Sequence edits at an antibody interface with a bacterial MarR-type protein

A single tyrosine, set in a loop amid glutamates, lysines and aliphatic side chains, was the only aromatic residue at the site examined here. It belonged to a bacterial HTH marR-type domain-containing protein, against which a series of antibody Fv variants was ranked. All structures were computed, and the effect of each edit was judged from a model's assessment of the interface, not from experiment.

Target sequence: MKSSSNSNISSLESHLGFWLRFVSNHVSTQFSIQIEKEGVSISEWVALRHLFQSTESSTAELISALGMTKGAASKVVSRLEEKLYVKRVSNQVDKREQLLTLTSAGKAIVPRLATLADQNDAAFFECLSQSKRDALMGLLKEIATVHQLKKLPVD

Starting Fv: VH: EVQLVQSGAEVKKPGESLKISCKGSGYTAADLLVGWVRQMPGKGLEWMGIIIVEDSVTRYSPSFQGQVTISADKSITTAYLQWSSLKASDTAMYYCARVNYGRKWAQDHWGQGTLVTVSS VL: DIVMTQTPLSSPVTLGQPASISCRSSQSLKFSNSNNFFYWLQQRPGQPPRLLIYETSKRYSGVPDRFSGSGAGTDFTLKISRVEAEDVGVYYCMQTLKSPYTFGGGTKVEIK

Here is the predicted structure of the unmutated complex.
Amino acid sequence: MKSSSNSNISSLESHLGFWLRFVSNHVSTQFSIQIEKEGVSISEWVALRHLFQSTESSTAELISALGMTKGAASKVVSRLEEKLYVKRVSNQVDKREQLLTLTSAGKAIVPRLATLADQNDAAFFECLSQSKRDALMGLLKEIATVHQLKKLPVD
Amino acid sequence: EVQLVQSGAEVKKPGESLKISCKGSGYTAADLLVGWVRQMPGKGLEWMGIIIVEDSVTRYSPSFQGQVTISADKSITTAYLQWSSLKASDTAMYYCARVNYGRKWAQDHWGQGTLVTVSS
Amino acid sequence: DIVMTQTPLSSPVTLGQPASISCRSSQSLKFSNSNNFFYWLQQRPGQPPRLLIYETSKRYSGVPDRFSGSGAGTDFTLKISRVEAEDVGVYYCMQTLKSPYTFGGGTKVEIK
């Protein structure tokens, strides 16, 4: 077994993971500030985006797609219902199962929040050339594929 | 220009039914979220509930759940407040207001009010 | 329910002098780092309410700059820097953070 005679450890800044976390935390914090001005939390935004794409979703499908606990998803759905962004409809096949869908207000707010997301992303990454941004995206996607990463960020 | 126009004053007897209206001009049904507010004579304001006119999705104040029905007709951009059996204690001014979720659910446009008088 | 308590109940004011109205909520109205689910209405005699201030401090369209709102958490204030005759009426605070939406009991502003 090889061991160093010097007990020095690697600096945190020598790790790609440190820099990925550092940048990601700042991107997420800035975005949170922007969408909270609209009265929406990050976890609520992620749920709204999912329902916008899926049209209808069972509670179980939402939990699975977002990688949340059942309790966390239930709280997010309750807050979105309170804000009148989400409604429940009966499943025609299984009357005991409720499906989640966006209200017309939910369908209207999602594009506005998506614009804020695009602006926030641009504010952080426009300092890079388009080719550098494309390369970074490709590397991140490659790593995600190799490790089979599935859980979406909710913060 | 946008307006909320309510139906006219009503004089009723206890036990009668009533449906009052709030028509939005200059709104699409998707933009029209209507809150109903009661003001009893000489008293303050009470939030009764809200409806999205496009979807008929409603939320009631617990104090009014089961006491009134809030409904809408999206084809004429109109919200309704109705009683199946009026009581003397329902005597009040009733306002509708446009609720703006972009201003954190502020009630930013108000109808002129509908006075409902219930007397035996 | 979030209870909204206004003080004073009546505020007689000399024309041209300032008025200040307080509203206290029974629960914090903070959403994350903001207090945006709070606003003030004005009801002139014989008229429907109208929006004065939304998101705690933002003046609604057509509201004169003599009206200002401030506050955070449980304590909110409406100030009128120079009361004019047209400012007579009842002022209500309101929260929309949690259903049911609730109003304060009102503060009557009148010229003495």

Antibody residues carry the prefix H: (heavy) or L: (light) and are numbered sequentially along each chain; target residues have no prefix. At the start, CDR-H2 lay against Leu84, Lys87, Thr103 and Ser104, H:Trp105 of CDR-H3 met Lys83 and Tyr85, and CDR-L1 covered Glu36, Gly39 and Val40. Each design was made from, and compared with, the best so far, termed the reference.

1. H:Lys104Pro left the modelled interface about as good as before, and the starting Fv remained the reference. The CDR-H3 lysine had hydrogen-bonded to the Lys37 backbone and rested against Glu38 and Gly39, whereas proline only grazed Lys37 and Glu38. In this setting, the lysine's contacts apparently contributed little.

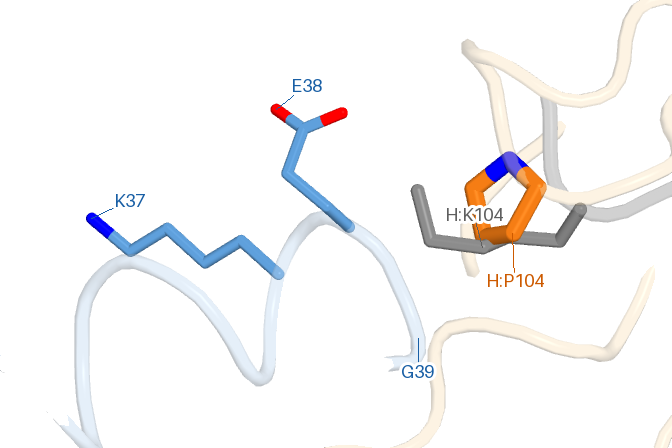
H:Lys104Pro, with the old side chain in gray, the new one in orange, and target residues Lys37, Glu38 and Gly39 in blue. Only one of the repeated predictions is pictured each time, with dashes for its possible hydrogen bonds; only those that persist from model to model count as bonds in the text.

2. H:Ile50Leu/H:Tyr101Trp gave a far poorer predicted binder and was set aside. The CDR-H2 isoleucine had contacted Leu84, and the CDR-H3 tyrosine Ala105 and Ile109, but the variant could not be placed reliably on the target. Either altered branching or the larger indole may have spoiled the fit; the edits were not separated.

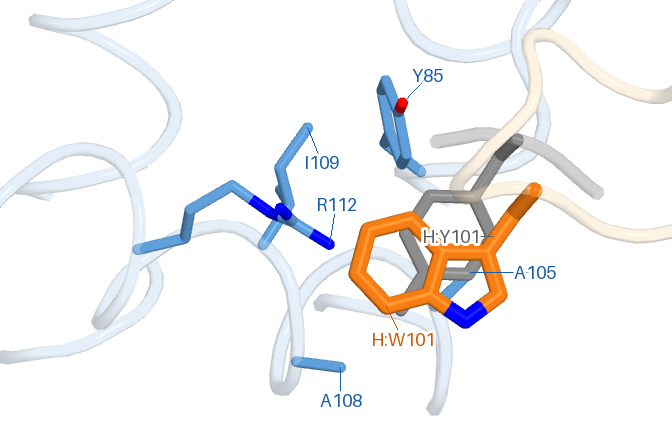
H:Tyr101Trp beside target residues Tyr85, Ala105, Ala108, Ile109 and Arg112.

3. H:Tyr101Val outperformed the reference in silico and replaced it. Valine kept the contact with Ile109 and met Tyr85 in place of Ala105. Elsewhere, the H:Ala30 backbone gained a hydrogen bond to Ser104, while that from L:Ser99 to Glu82 disappeared. H:Lys104 exchanged its bond to the Lys37 backbone for a salt bridge with Glu38, although it also approached the like-charged Arg112. A compact hydrophobic residue probably let the loops settle more favorably.

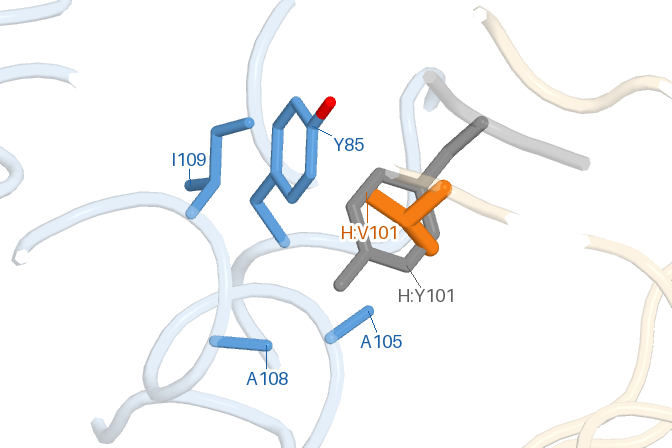
H:Tyr101Val among target residues Tyr85, Ala105, Ala108 and Ile109.

4. With L:Ser32Phe/L:Phe37Tyr, the modelled interface deteriorated sharply, and neither CDR-L1 edit was kept. Phenylalanine lay against Glu36 and Ser41 without serine's hydrogen bond to Glu36, and tyrosine loosened the contact with Gly39. Hydrogen bonds from H:Trp105 to Tyr85 and from L:Asn36 to the Lys37 backbone were lost, though H:Arg59 gained a salt bridge with Glu82. Added bulk at either position may have displaced the loop.

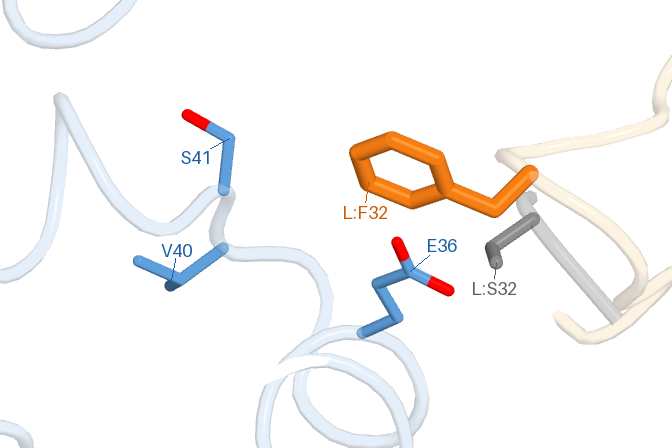
L:Ser32Phe with target residues Glu36, Val40 and Ser41.

5. H:Asp55Ser made the Fv far less likely to bind, by the model, and was rejected. The CDR-H2 aspartate had lain against Thr103, formed a salt bridge with Lys87, and hydrogen-bonded to both the backbone and side chain of Ser104. No dependable binding mode emerged with serine, which presumably lacked the charge and reach to sustain this network.

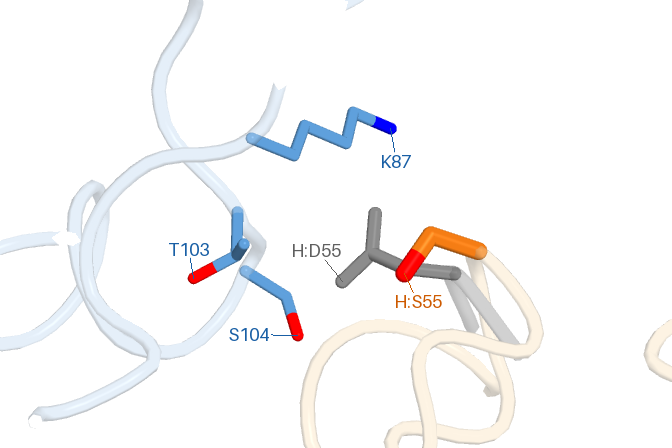
H:Asp55Ser facing target residues Lys87, Thr103 and Ser104.

6. H:Asp55Asn also underperformed severely in silico, so aspartate stayed. The antibody's position was again uncertain, leaving no new contacts to inspect. Asparagine nearly matches aspartate in size but is neutral and replaces an acceptor oxygen with a donor group. The result therefore suggested that Lys87 and Ser104 called for the carboxylate itself.

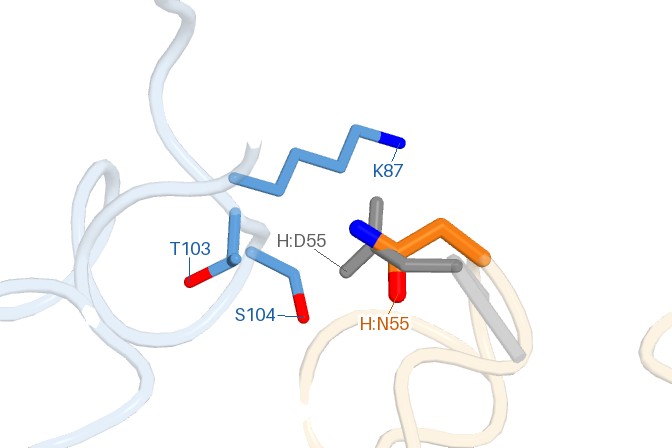
H:Asp55Asn alongside target residues Lys87, Thr103 and Ser104.

7. H:Lys104His was a poorer predicted binder and was not retained. Histidine contacted Lys37 and Glu38 and bonded to the Lys37 backbone, but the salt bridge with Glu38 vanished, as did the bond from H:Ala30 to Ser104. These losses seemingly outweighed any relief from placing a mostly neutral residue near Arg112.

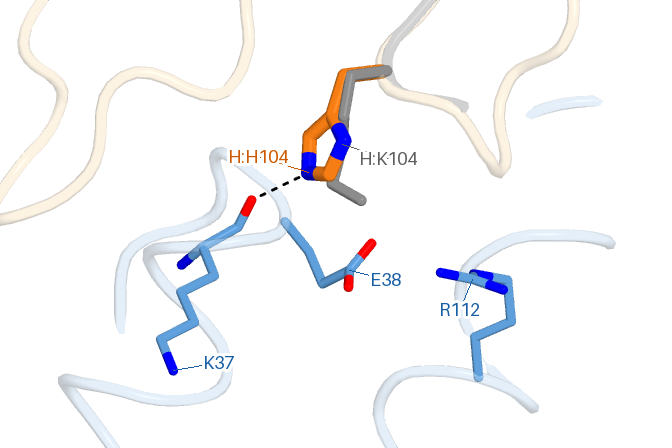
H:Lys104His with target residues Lys37, Glu38 and Arg112.

8. The modelled interface deteriorated with H:Arg59Tyr, and the reference stood. The CDR-H2 arginine had hydrogen-bonded to the backbones of Glu81 and Glu82 and touched Leu84; tyrosine merely rested against the glutamates. H:Ile52 and H:Val57 gained packing, but H:Asp55 lost its salt bridge with Lys87. The rigid ring may have shifted the loop while failing to reach the backbone carbonyls.

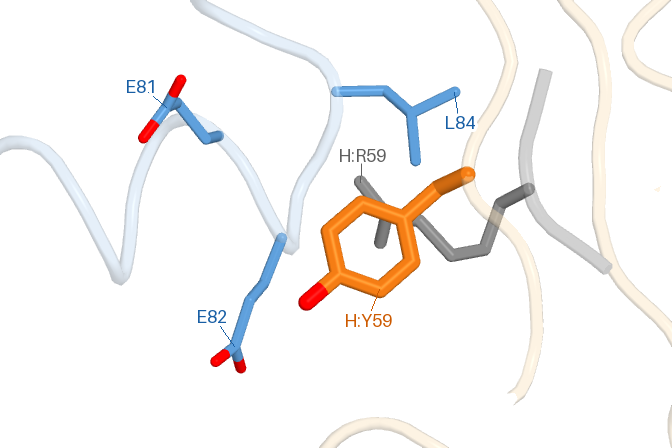
H:Arg59Tyr beside target residues Glu81, Glu82 and Leu84.

9. H:Lys104Pro, now in the presence of H:Val101, underperformed in silico and was discarded. Proline made no persistent contact with the target and could not replace the salt bridge to Glu38. The same edit had been neutral in design 1, whose reference lacked that bridge, suggesting that the lysine's value depended on its surroundings allowing the charge pair.

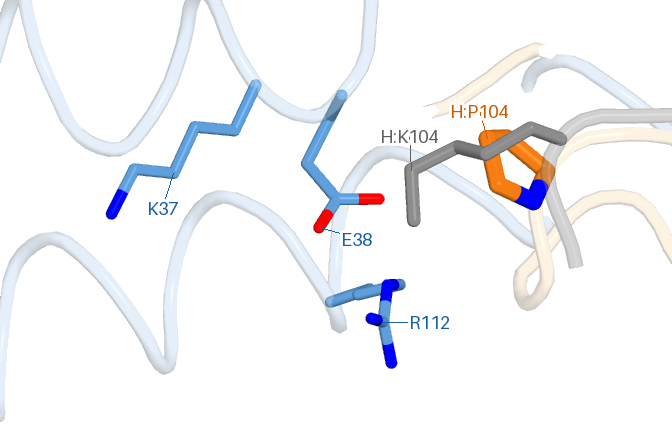
H:Lys104Pro with target residues Lys37, Glu38 and Arg112.

10. H:Asp55Lys/L:Asn36Glu was, by the model, much less likely to bind and went no further. No trustworthy complex was obtained. The edits put a positive charge where aspartate had paired with Lys87, and a carboxylate near Glu36 and Glu38 where asparagine had bonded to the Lys37 backbone. Designs 5 and 6 suggested that losing the aspartate could suffice, although the light-chain edit's share remained unknown.

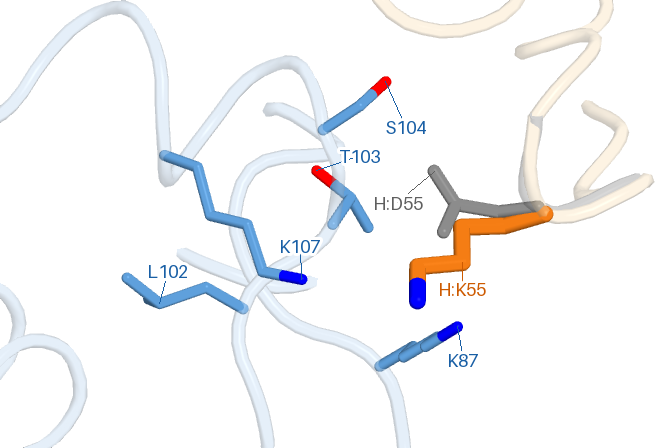
H:Asp55Lys, laid onto the pose of the reference, with target residues Lys87, Leu102, Thr103, Ser104 and Lys107.

11. L:Ser32Gly yielded a better predicted binder, which became the reference. Serine had touched and hydrogen-bonded to Glu36, whereas glycine scarcely reached it, so the contacts did not explain the gain. Glycine's small size or backbone freedom may have eased the fit of CDR-L1, consistent with the paired result for phenylalanine in design 4.

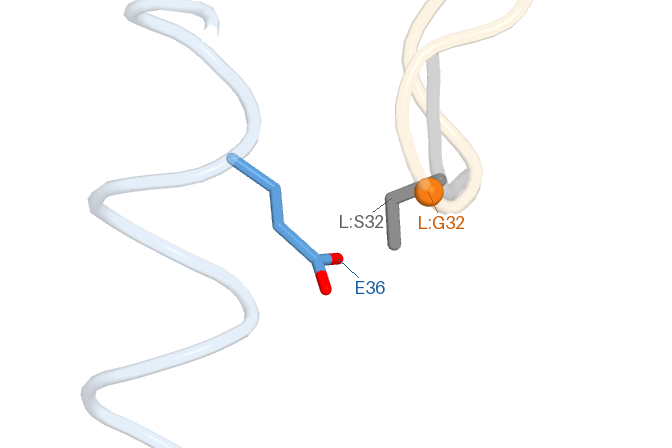
L:Ser32Gly next to target residue Glu36.

12. H:Arg59Gln/H:Gly102Leu improved the modelled interface, and both edits were carried forward. Glutamine preserved the Leu84 contact and bonded to the backbone of Glu82 instead of Glu81. In CDR-H3, where glycine had hardly met Arg112, leucine packed against Ile109 and Arg112 and bonded to the latter through its backbone. H:Val101 also gained packing on Ile109, while H:Asp55 lost its bond to the Ser104 side chain. Fuller hydrophobic coverage was a plausible cause, but neither edit was tested alone.

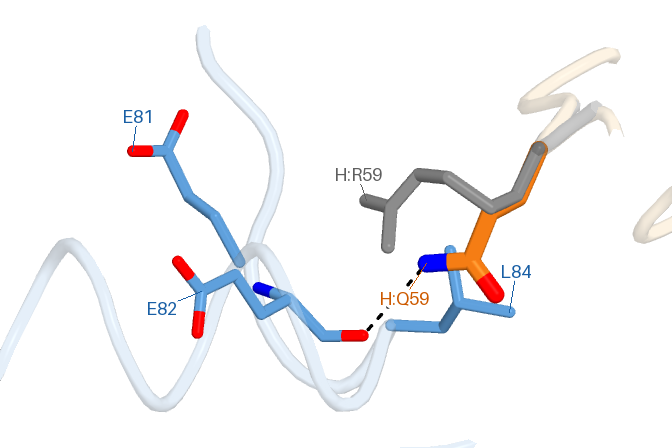
H:Arg59Gln facing target residues Glu81, Glu82 and Leu84.

13. L:Asn36Lys performed on a par with the reference in silico and was not adopted. Lysine lay against Lys37 instead of bonding to its backbone, and the bond from H:Leu102 to Arg112 was lost. Those hydrogen bonds were apparently dispensable, or were offset by the new packing.

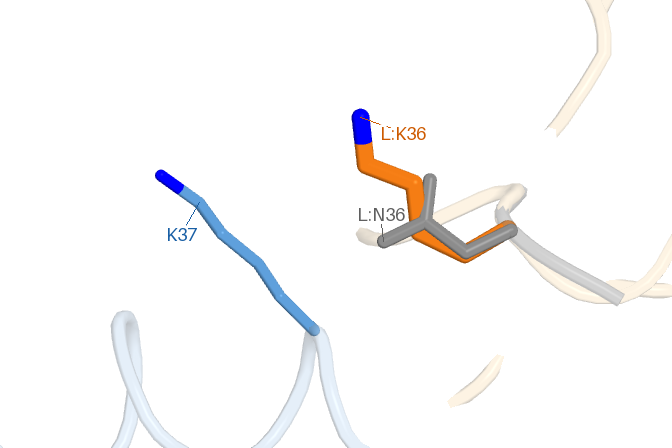
L:Asn36Lys beside target residue Lys37.

14. H:Leu33Tyr left the antibody less likely to bind, by the model, and leucine was kept. The CDR-H1 leucine had only brushed Ser104 and Ala105. Tyrosine packed against Ala105, and H:Asp55 regained its bond to the Ser104 side chain, but H:Leu102 lost contact with Ile109 and H:Trp105 with Lys83. The ring seemed to gain its place at the expense of CDR-H3.

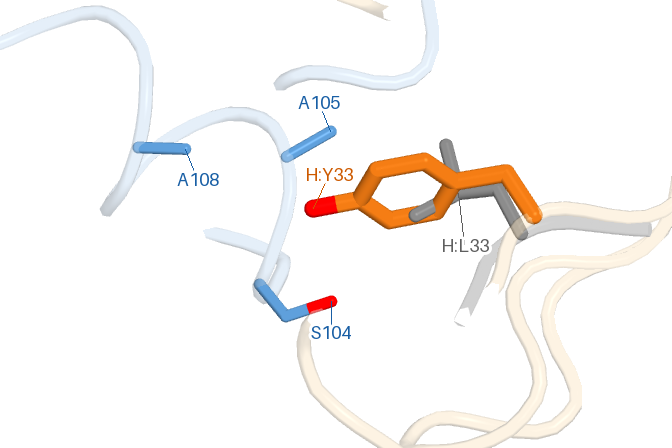
H:Leu33Tyr near target residues Ser104, Ala105 and Ala108.

15. H:Ile52Asn/L:Phe31Thr produced a poorer predicted binder and was dropped. In CDR-H2, packing on Thr103 gave way to a hydrogen bond with Ser104. In CDR-L1, phenylalanine had spanned Glu36, Gly39 and Val40, whereas threonine reached only Lys37. Both edits removed nonpolar surface, and either could have accounted for the decline.

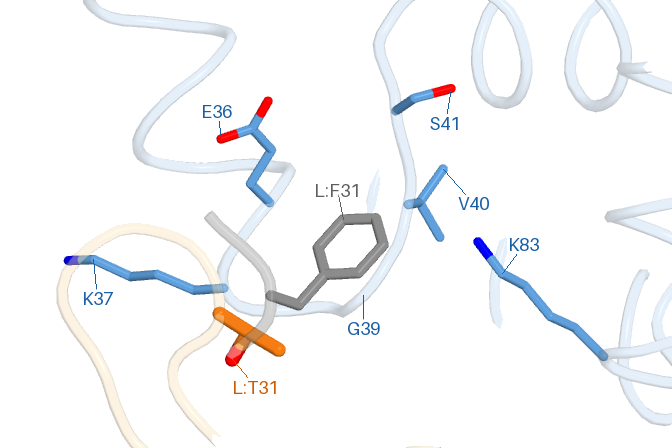
L:Phe31Thr with target residues Glu36, Lys37, Gly39, Val40, Ser41 and Lys83.

16. L:Phe37Leu underperformed in silico, leaving the reference unchanged. The ring had covered Glu38 and Gly39, but leucine found no lasting contact. H:Trp105 also lost its packing on Ala105, although L:Phe31 reached Ser41. Glycine leaves the target's backbone exposed, and a flat phenyl ring probably suited that surface better than a shorter, branched side chain.

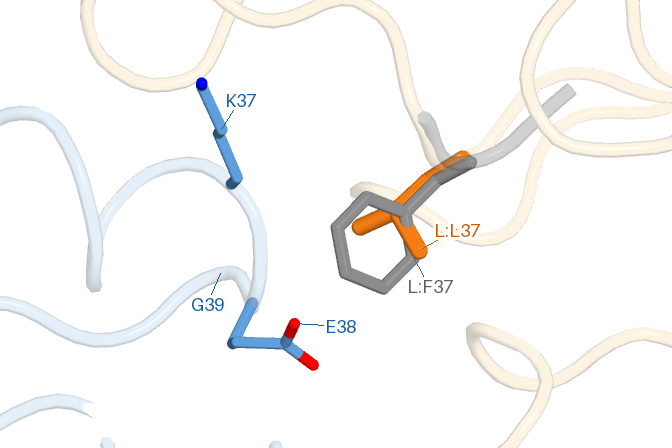
L:Phe37Leu opposite target residues Lys37, Glu38 and Gly39.

Design 12 ranked highest overall and was a far better predicted binder than the starting Fv. It carried H:Arg59Gln/H:Tyr101Val/H:Gly102Leu/L:Ser32Gly, and its interface was modelled with confidence.

Final Fv: VH: EVQLVQSGAEVKKPGESLKISCKGSGYTAADLLVGWVRQMPGKGLEWMGIIIVEDSVTQYSPSFQGQVTISADKSITTAYLQWSSLKASDTAMYYCARVNVLRKWAQDHWGQGTLVTVSS VL: DIVMTQTPLSSPVTLGQPASISCRSSQSLKFGNSNNFFYWLQQRPGQPPRLLIYETSKRYSGVPDRFSGSGAGTDFTLKISRVEAEDVGVYYCMQTLKSPYTFGGGTKVEIK

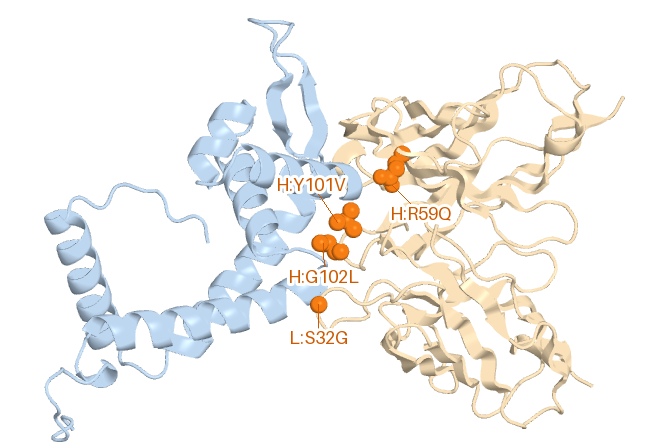
The whole final complex, with the target in pale blue, the antibody in pale orange, and side chains differing from the start as orange spheres.

The predictions most clearly favored an aspartate at H:55, paired with Lys87 and bonded to Ser104, amid the nonpolar contacts of H:Ile50, H:Ile52 and H:Val57. In CDR-H3 they favored a compact valine at H:101 against Ile109 and, alongside it, a lysine at H:104 to pair with Glu38. Leucine at H:102 and a flexible hydrogen-bond donor, glutamine, at H:59 were favored as a pair. H:Trp105 covered Tyr85 and its neighbors, although it was never varied. In CDR-L1, the preferred arrangement was glycine at L:32 with phenylalanines at L:31 and L:37 over the Gly39 loop, the evidence being more direct for L:37; L:36 accepted asparagine or lysine.

The predictions disfavored removing the carboxylate at H:55, giving up the established salt bridge to Glu38, or shrinking the light-chain rings. They also weighed against new aromatic bulk, singly at H:33 and H:59 and within paired edits at H:101 and L:32. Where such a ring could be modelled, its local contacts came with losses elsewhere in the interface.